Fitting a nanobody to a helix and a strand

How can one small protein surface satisfy charged side chains, greasy patches and bare backbone all at once? That is the problem at this site on a bacterial class II glutamine amidotransferase, where a helix bearing lysines and aromatic rings lies beside a strand of mixed hydrophobic and polar residues.

The target sequence: MENHHPDAAGLKTLYKSLFASVAQMLNQYPGEYNFLLSNGQLLFAFTNHRQFMVMRGRSQMEGALFLTTLERGLSRDKWRRVAKATSRQGLLLAISGNDIILQEPL

The starting nanobody: QVQLQESGGGLVQAGGSLRLSCKASGIILSRYLTTWYRQAPGKERELVALITRVGYTSTVDSVKGRFTISRDNVQNTVYLEMNNLKPEDTAVYYCNAENFLTGADYWGQGTQVTVSS

Here is the predicted structure of the unmutated complex.
């Protein structure tokens, strides 16, 4: 049920492969990207031109991770930036359950 | 000038505990993916545990529930807490710090762990 935490060796291999693929794509096809990718166990998120914003849920959504790249209209007492913006590089996240487990600038 | 220094290894009886340390100089470990590896005589080096830049930790199945990796950012040190040690845990343990963007890949010299029956 909640046994989706990959073995450490598997996690490292998967993330290195995905990171390399995204880096290669950006090198070959420069542009603005904003995407999600799921392999059924992990959720990956990437943007190279927006700011990831996160919030923890309350009440019925207690502990849930909310993630968006839309800053307009967000309450800053709830929402925070994932990392300081890196305008040209991009940021790749890996999410397991309700936690960001990897955060890598490109 | 970058140096990773492992310590805390030694001889321990089966069922015992050890705490390994990997102290870094010349880099800030919280900016790296830090991994403990081990290599037993005649075997390939194998990944044991990792801690990510954001502090997420993971271990391989063979040590799950017995080993815990952690990081102390003030001490610039990553630890491997090893409990309920078994003879098959006998190996040289290595600390590795890696940054995939820059290609940085730093290794310590290793510390010997020997578990006797």
């Amino acid at each position: 049920m909640e046994n989706h935490h990959p073995d450490a060796a598997g996690l490292k291999t998967l993330y290195k492969s995905l990171f390399a693929s995204v880096a290669q794509m950006l090198n070959q096809y420069p542009g603005e990207y904003n995407f999600l990718l799921s392999n059924g166990q992990l959720l990956f998120a990437f943007t190279n031109h927006r700011q990831f914003m996160v919030m923890r849920g309350r009440s019925q959504m207690e502990g849930a991770l909310f993630l968006t790249t839309l800053e307009r209209g967000l309450s800053r007492d709830k929402w925070r930036r994932v990392a300081k913006a890196t305008s040209r590089q991009g940021l790749l996240l890996a999410i397991s359950g309700n936690d960001i487990i990897l955060q890598e600038p490109l | 000038q970058v140096q990773l220094q492992e310590s805390g290894g030694g001889l321990v009886q089966a069922g015992g505990s050890l705490r390994l340390s990997c102290k870094a100089s010349g880099i800030i470990l919280s900016r790296y993916l830090t991994t403990w590896y081990r290599q037993a005589p005649g075997k390939e080096r194998e990944l044991v545990a990792l801690i990510t830049r954001v502090g997420y930790t993971s271990t391989v199945d063979s040590v799950k529930g017995r080993f815990t990796i952690s990081r102390d950012n003030v001490q610039n040190t990553v630890y491997l807490e090893m409990n309920n040690l078994k003879p098959e845990d006998t190996a040289v343990y290595y600390c590795n710090a890696e940054n995939f963007l820059t290609g940085a890949d730093y290794w310590g010299q290793g510390t010997q762990v020997t578990v006797s029956s």

All structures and outcomes here are model predictions, and none has been tested experimentally. Numbering runs sequentially along each chain rather than by an antibody scheme. Each trial makes replacements in the best nanobody so far, called the reference, and is compared with it.

Does changing Thr52 to Glu and Thr59 to Asn impair binding? Yes, predicted binding is badly impaired. In the CDR2 loop, Thr52 hydrogen-bonds to the backbone of target Ile101 and rests on target Leu102, while Thr59 only grazes the target. The variant has no reliable bound structure, and either replacement could be responsible.

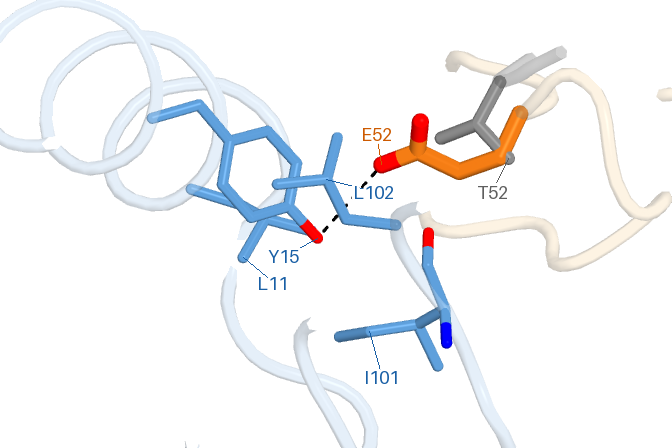
Thr52 to Glu near target Ile101 and Leu102, with the old side chain gray, the new one orange and target residues blue. Only one of the repeated predictions is pictured each time, with dashes for its possible hydrogen bonds; the text follows the consensus of the predictions, so the two can differ.

Would Val54 to Ile disrupt binding? No, it enhances predicted binding. Valine at this CDR2 position touches target Ile101 and Gln103. Isoleucine, one carbon larger, also reaches target Ile100 and Leu102, and this fuller engagement of the strand probably explains the gain. Ile54 joins the reference.

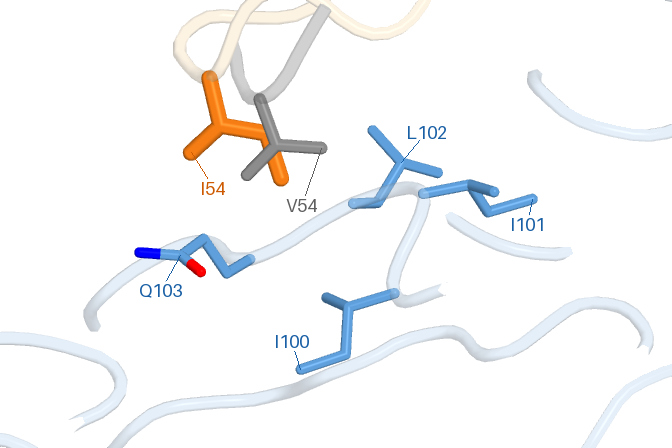
Val54 to Ile beside target Ile100 through Gln103.

Is binding lower or higher after Thr52 to Val? Lower, the model predicts. Valine has nearly the shape of threonine and still touches target Leu102, but it has no hydroxyl to offer the backbone of target Ile101. That missing hydrogen bond is the likely cost.

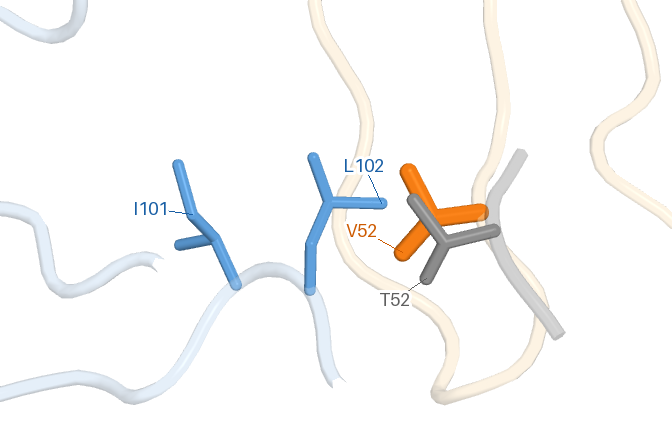
Thr52 to Val beside target Ile101 and Leu102.

Does pairing Thr52 to Ser with Arg53 to Leu sacrifice binding strength? Yes, much of the predicted strength goes. Serine keeps a hydroxyl but drops a methyl group, and leucine cannot reproduce Arg53's salt bridge to target Glu104. No convincing complex emerges, and the two effects cannot be separated.

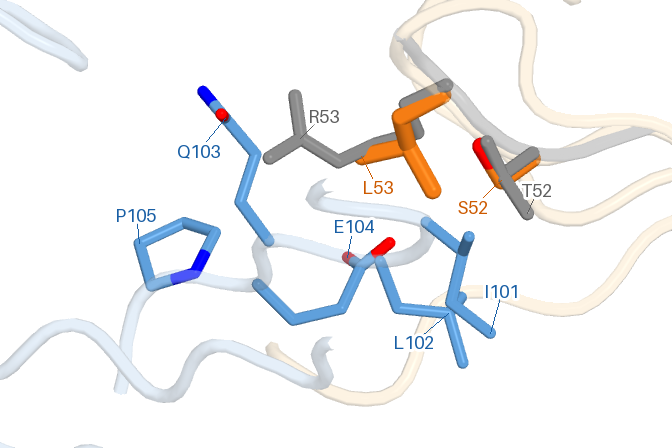
Thr52 to Ser and Arg53 to Leu, overlaid on the earlier pose beside target Ile101 through Pro105.

How does predicted affinity change with Ile54 to Ala and Glu98 to Leu? It falls steeply, and the binder's placement becomes uncertain. Alanine offers the target strand little surface, while leucine removes the CDR3 charge that pairs with target Lys12 and Lys16. Both losses may contribute.

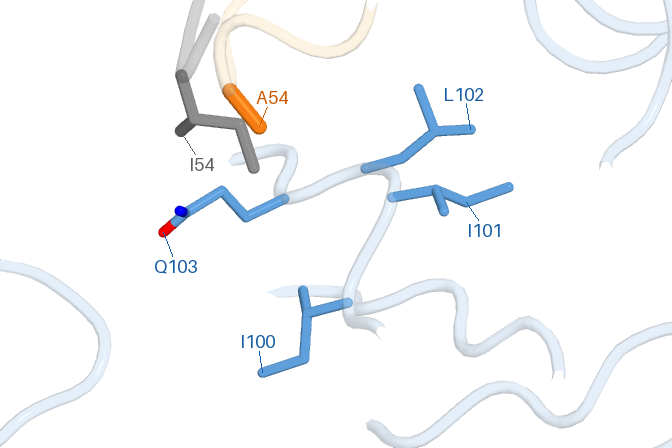
Ile54 to Ala beside target Ile100 through Gln103.

True or false: with Leu33 to Gln and Glu98 to Tyr, the variant binds less tightly than the reference? True, far less tightly in the prediction. Leu33 in CDR1 lies against target Lys12 and Glu98 balances that lysine's charge, so both replacements alter its surroundings. The new contacts cannot be modelled reliably.

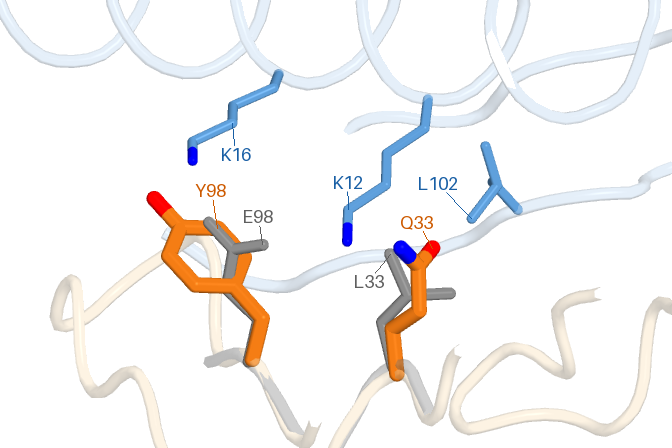
Leu33 to Gln and Glu98 to Tyr, overlaid on the earlier pose near target Lys12, Lys16 and Leu102.

Does Arg53 to His impair binding? Yes, predicted binding suffers greatly. Arginine pairs with target Glu104 and hydrogen-bonds to the backbone of target Gln103. Histidine is shorter, stiffer and mostly neutral, so it may be poorly placed for polar contacts here, though no dependable structure confirms this.

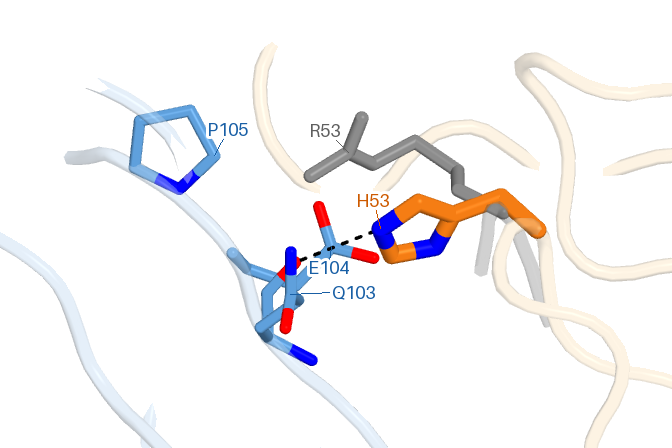
Arg53 to His near target Gln103, Glu104 and Pro105.

Would Ile54 to Thr disrupt binding? No, predicted binding looks undisturbed. Threonine trades broad packing for a hydrogen bond to the backbone of target Gln103 and a contact with target Pro105. Elsewhere, Leu33 and Leu50 gain helix contacts while Tyr37 and Thr52 lose hydrogen bonds. The changes seem to cancel, and the reference keeps Ile54.

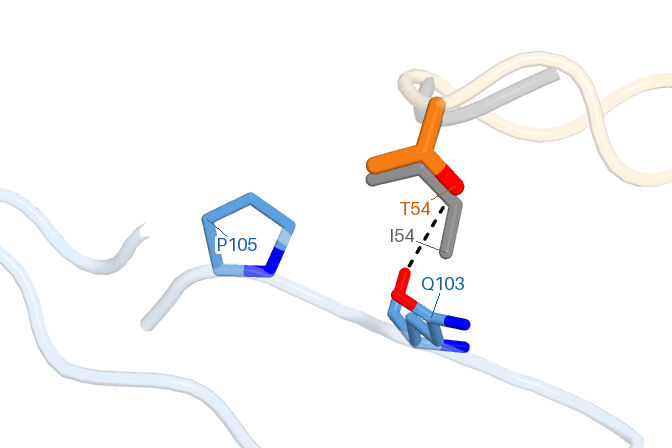
Ile54 to Thr near target Gln103 and Pro105, with the old binder overlaid on the new pose.

Is binding lower or higher after Glu98 to Met? Far lower, by prediction, with no credible bound arrangement. Methionine is similar in size to glutamate but cannot form its salt bridges to target Lys12 and Lys16. Since this replacement comes alone, it suggests that the negative charge matters.

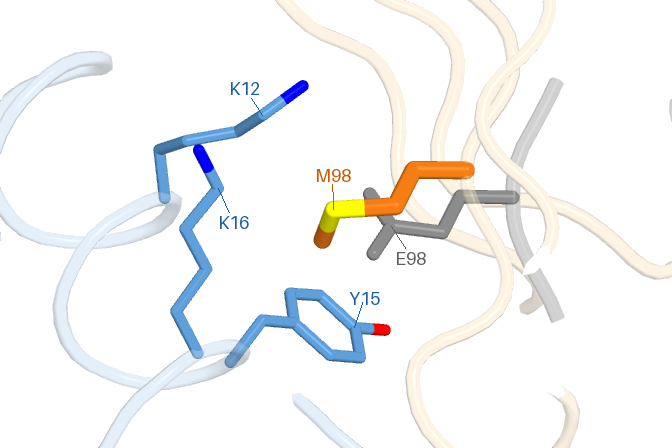
Glu98 to Met near target Lys12, Tyr15 and Lys16.

Does pairing Leu50 to Phe with Arg53 to Thr sacrifice binding strength? No, predicted strength improves. Leu50 in CDR2 touches only target Ala8, whereas the ring also reaches target Leu11 and Lys12. Thr53 merely brushes the strand, so the arginine's salt bridge is dispensable in this setting. Neither replacement earns sole credit, and both enter the reference.

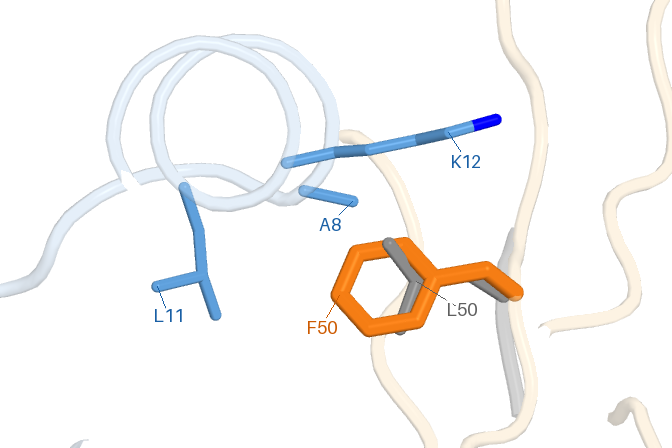
Leu50 to Phe beside target Ala8, Leu11 and Lys12.

What happens to predicted affinity with Thr53 to Ile and Tyr56 to Asn? It drops sharply. Position 53 loses its hydroxyl near target Glu104, and CDR2 loses the ring that leans on target Ile101. The model cannot settle on a complex, leaving the cause unresolved.

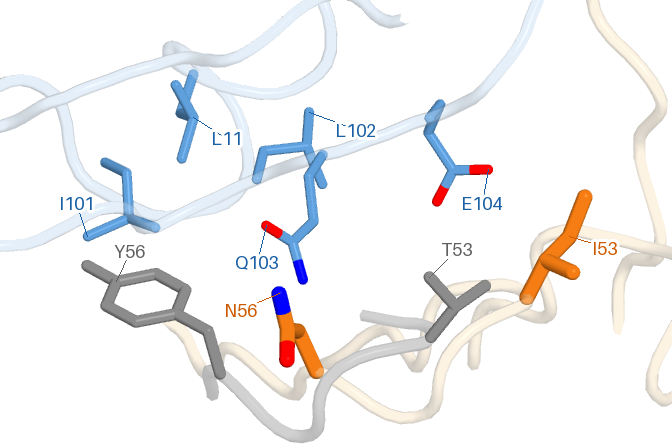
Thr53 to Ile and Tyr56 to Asn near target Leu11 and Ile101 through Glu104.

True or false: Tyr56 to Asn with Ser58 to Leu loosens binding? True, predicted binding is weaker. Asn56 scarcely reaches target Ile101, where the tyrosine sits. Leu58 extends serine's contact with target Ala8 to target Leu11 and Leu102, but Thr52 and Ile54 lose touch with the latter, perhaps displaced by the added bulk.

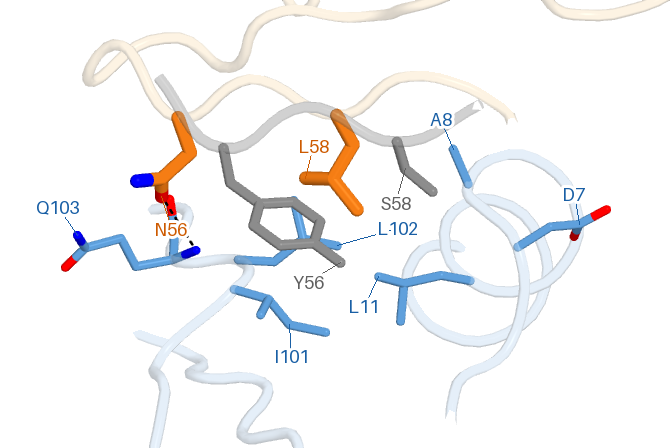
Tyr56 to Asn and Ser58 to Leu near target Ala8, Leu11, Ile101 and Leu102.

Does changing Leu33 to Trp and Phe50 to Leu impair binding? No, it improves predicted binding. Leu33 meets only target Lys12, while tryptophan also covers target Tyr15, Leu102 and Glu104, hydrogen-bonding to the last. Thr53 now bonds to that glutamate too, and Tyr56 picks up the target Leu11 contact that position 50 gives up. Bridging helix and strand plausibly helps, although the tryptophan is not tested alone. Both replacements carry forward.

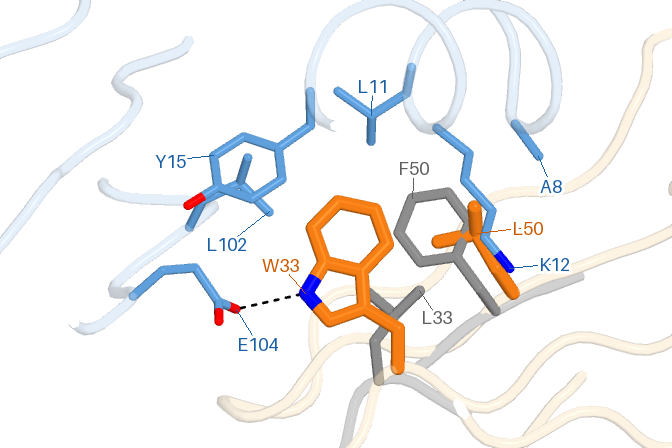
Leu33 to Trp and Phe50 to Leu near target Ala8, Lys12, Tyr15, Leu102 and Glu104.

Would Leu50 to Phe with Thr53 to Ile disrupt binding? Yes, predicted binding is severely disrupted. Phe50 regains target Leu11, but Ile53 lacks threonine's hydrogen bond to target Glu104, and Ser58 and Thr59 lose theirs to the backbone of target Ala8. The extra packing apparently cannot repay these polar losses.

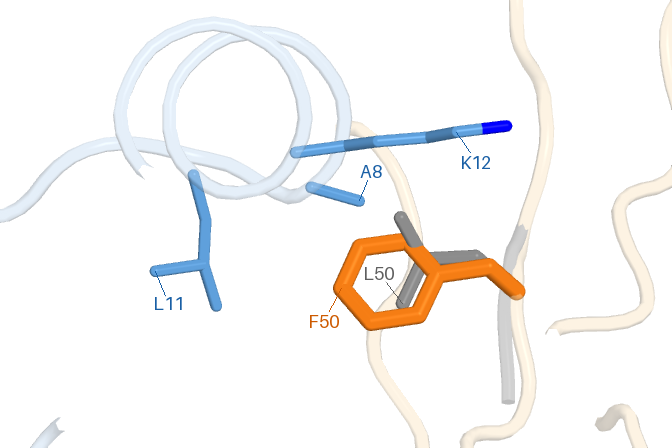
Leu50 to Phe near target Ala8, Leu11 and Lys12.

Is binding lower or higher after Trp33 to Ala and Ile54 to Gly? Much lower in the model, which finds no trustworthy fit. One replacement removes the ring spanning helix and strand, and the other removes the side chain lying along target Ile101 to Gln103, probably leaving too little contact surface.

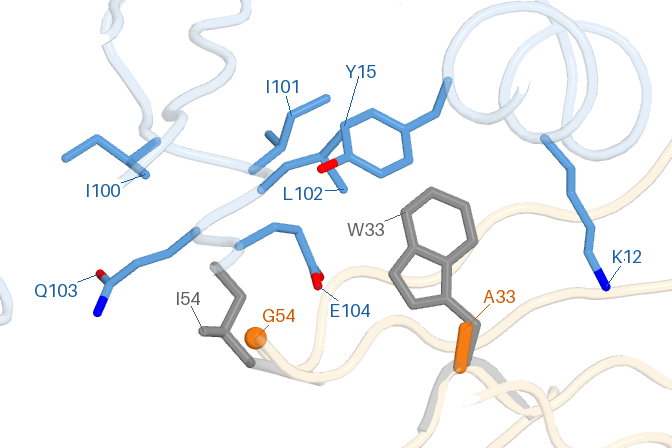
Trp33 to Ala and Ile54 to Gly, overlaid on the earlier pose near target Lys12, Tyr15 and Ile100 through Glu104.

Does pairing Trp33 to Arg with Phe100 to Leu sacrifice binding strength? Yes, the predicted loss is large. The binder's Phe100, in CDR3, lies across target Tyr15, Lys16 and Phe19. Leucine offers less surface, and arginine may repel target Lys12, but without a reliable structure both ideas are conjecture.

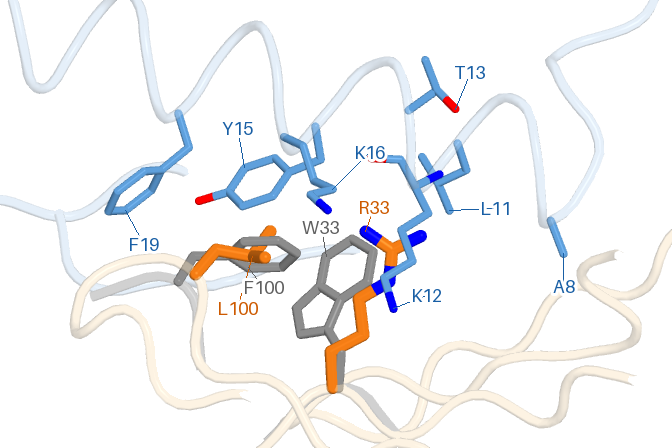
Trp33 to Arg and Phe100 to Leu, overlaid on the earlier pose near target Lys12, Tyr15, Lys16 and Phe19.

How does predicted affinity respond to Ile54 to Val and Phe100 to Val? It falls a long way. Val54 loses target Leu102, and Val100 touches target Glu104 instead of the ring's three helix partners. Valine has already fared worse than isoleucine at 54, and losing the ring probably adds to the cost.

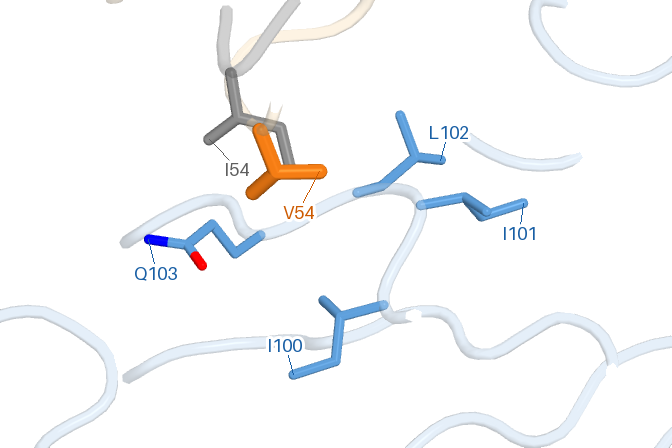
Ile54 to Val beside target Ile100 through Gln103.

True or false: the Ser58 to Leu variant binds less tightly than the reference? True, by a wide predicted margin. Leucine reaches target Leu11 and Leu102 but forfeits serine's hydrogen bond to the backbone of target Ala8. Although contacts form elsewhere, Leu50, Thr52 and Ile54 each lose one, suggesting that bulk here shifts how CDR2 sits.

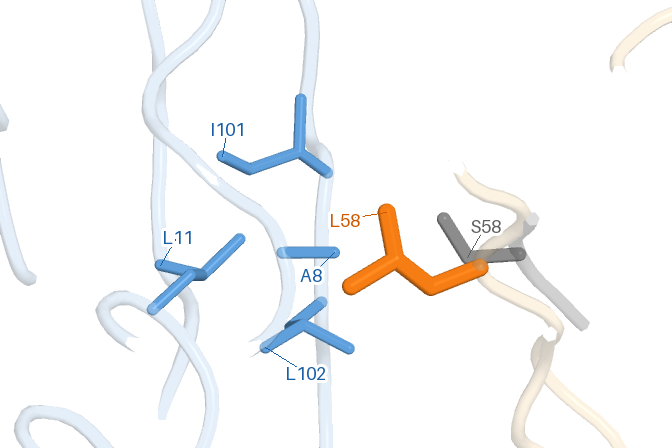
Ser58 to Leu near target Ala8, Leu11, Ile101 and Leu102, with the old binder overlaid on the new pose.

The best design overall carries Leu33 to Trp, Arg53 to Thr and Val54 to Ile, with position 50 back at leucine. It is predicted to bind far better than the start, through a confidently modelled interface.

Its sequence: QVQLQESGGGLVQAGGSLRLSCKASGIILSRYWTTWYRQAPGKERELVALITTIGYTSTVDSVKGRFTISRDNVQNTVYLEMNNLKPEDTAVYYCNAENFLTGADYWGQGTQVTVSS

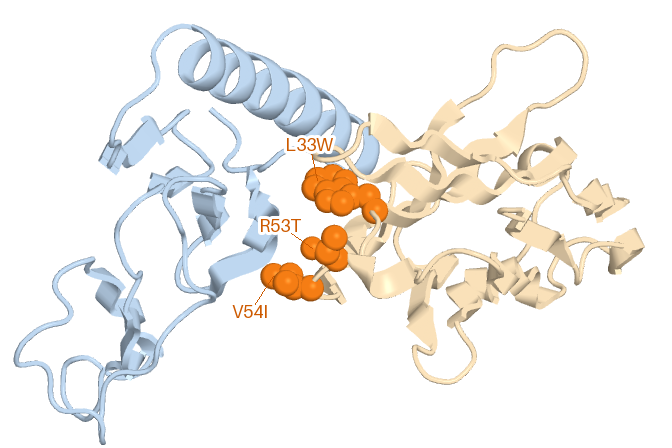
The final complex, with the target pale blue, the binder pale orange and side chains that differ from the start as orange spheres.

The predictions favor a binder that holds helix and strand together. On the helix, they favor a negative charge at 98 for target Lys12 and Lys16, supported by hydrogen bonds from Thr35, Tyr37 and Asn96 to target Lys12. Large aromatics seem to suit binder positions 33 and 100, though that evidence comes from paired replacements.

Along the strand, they favor threonine at 52, isoleucine or threonine at 54, and a polar side chain at 53 that can reach target Glu104, with Tyr56 and a small Ser58 toward the helix. The things to avoid are neutralizing position 98, shrinking the aromatics or position 54, and swapping CDR2 hydroxyls for hydrophobic groups, even ones that touch more of the target.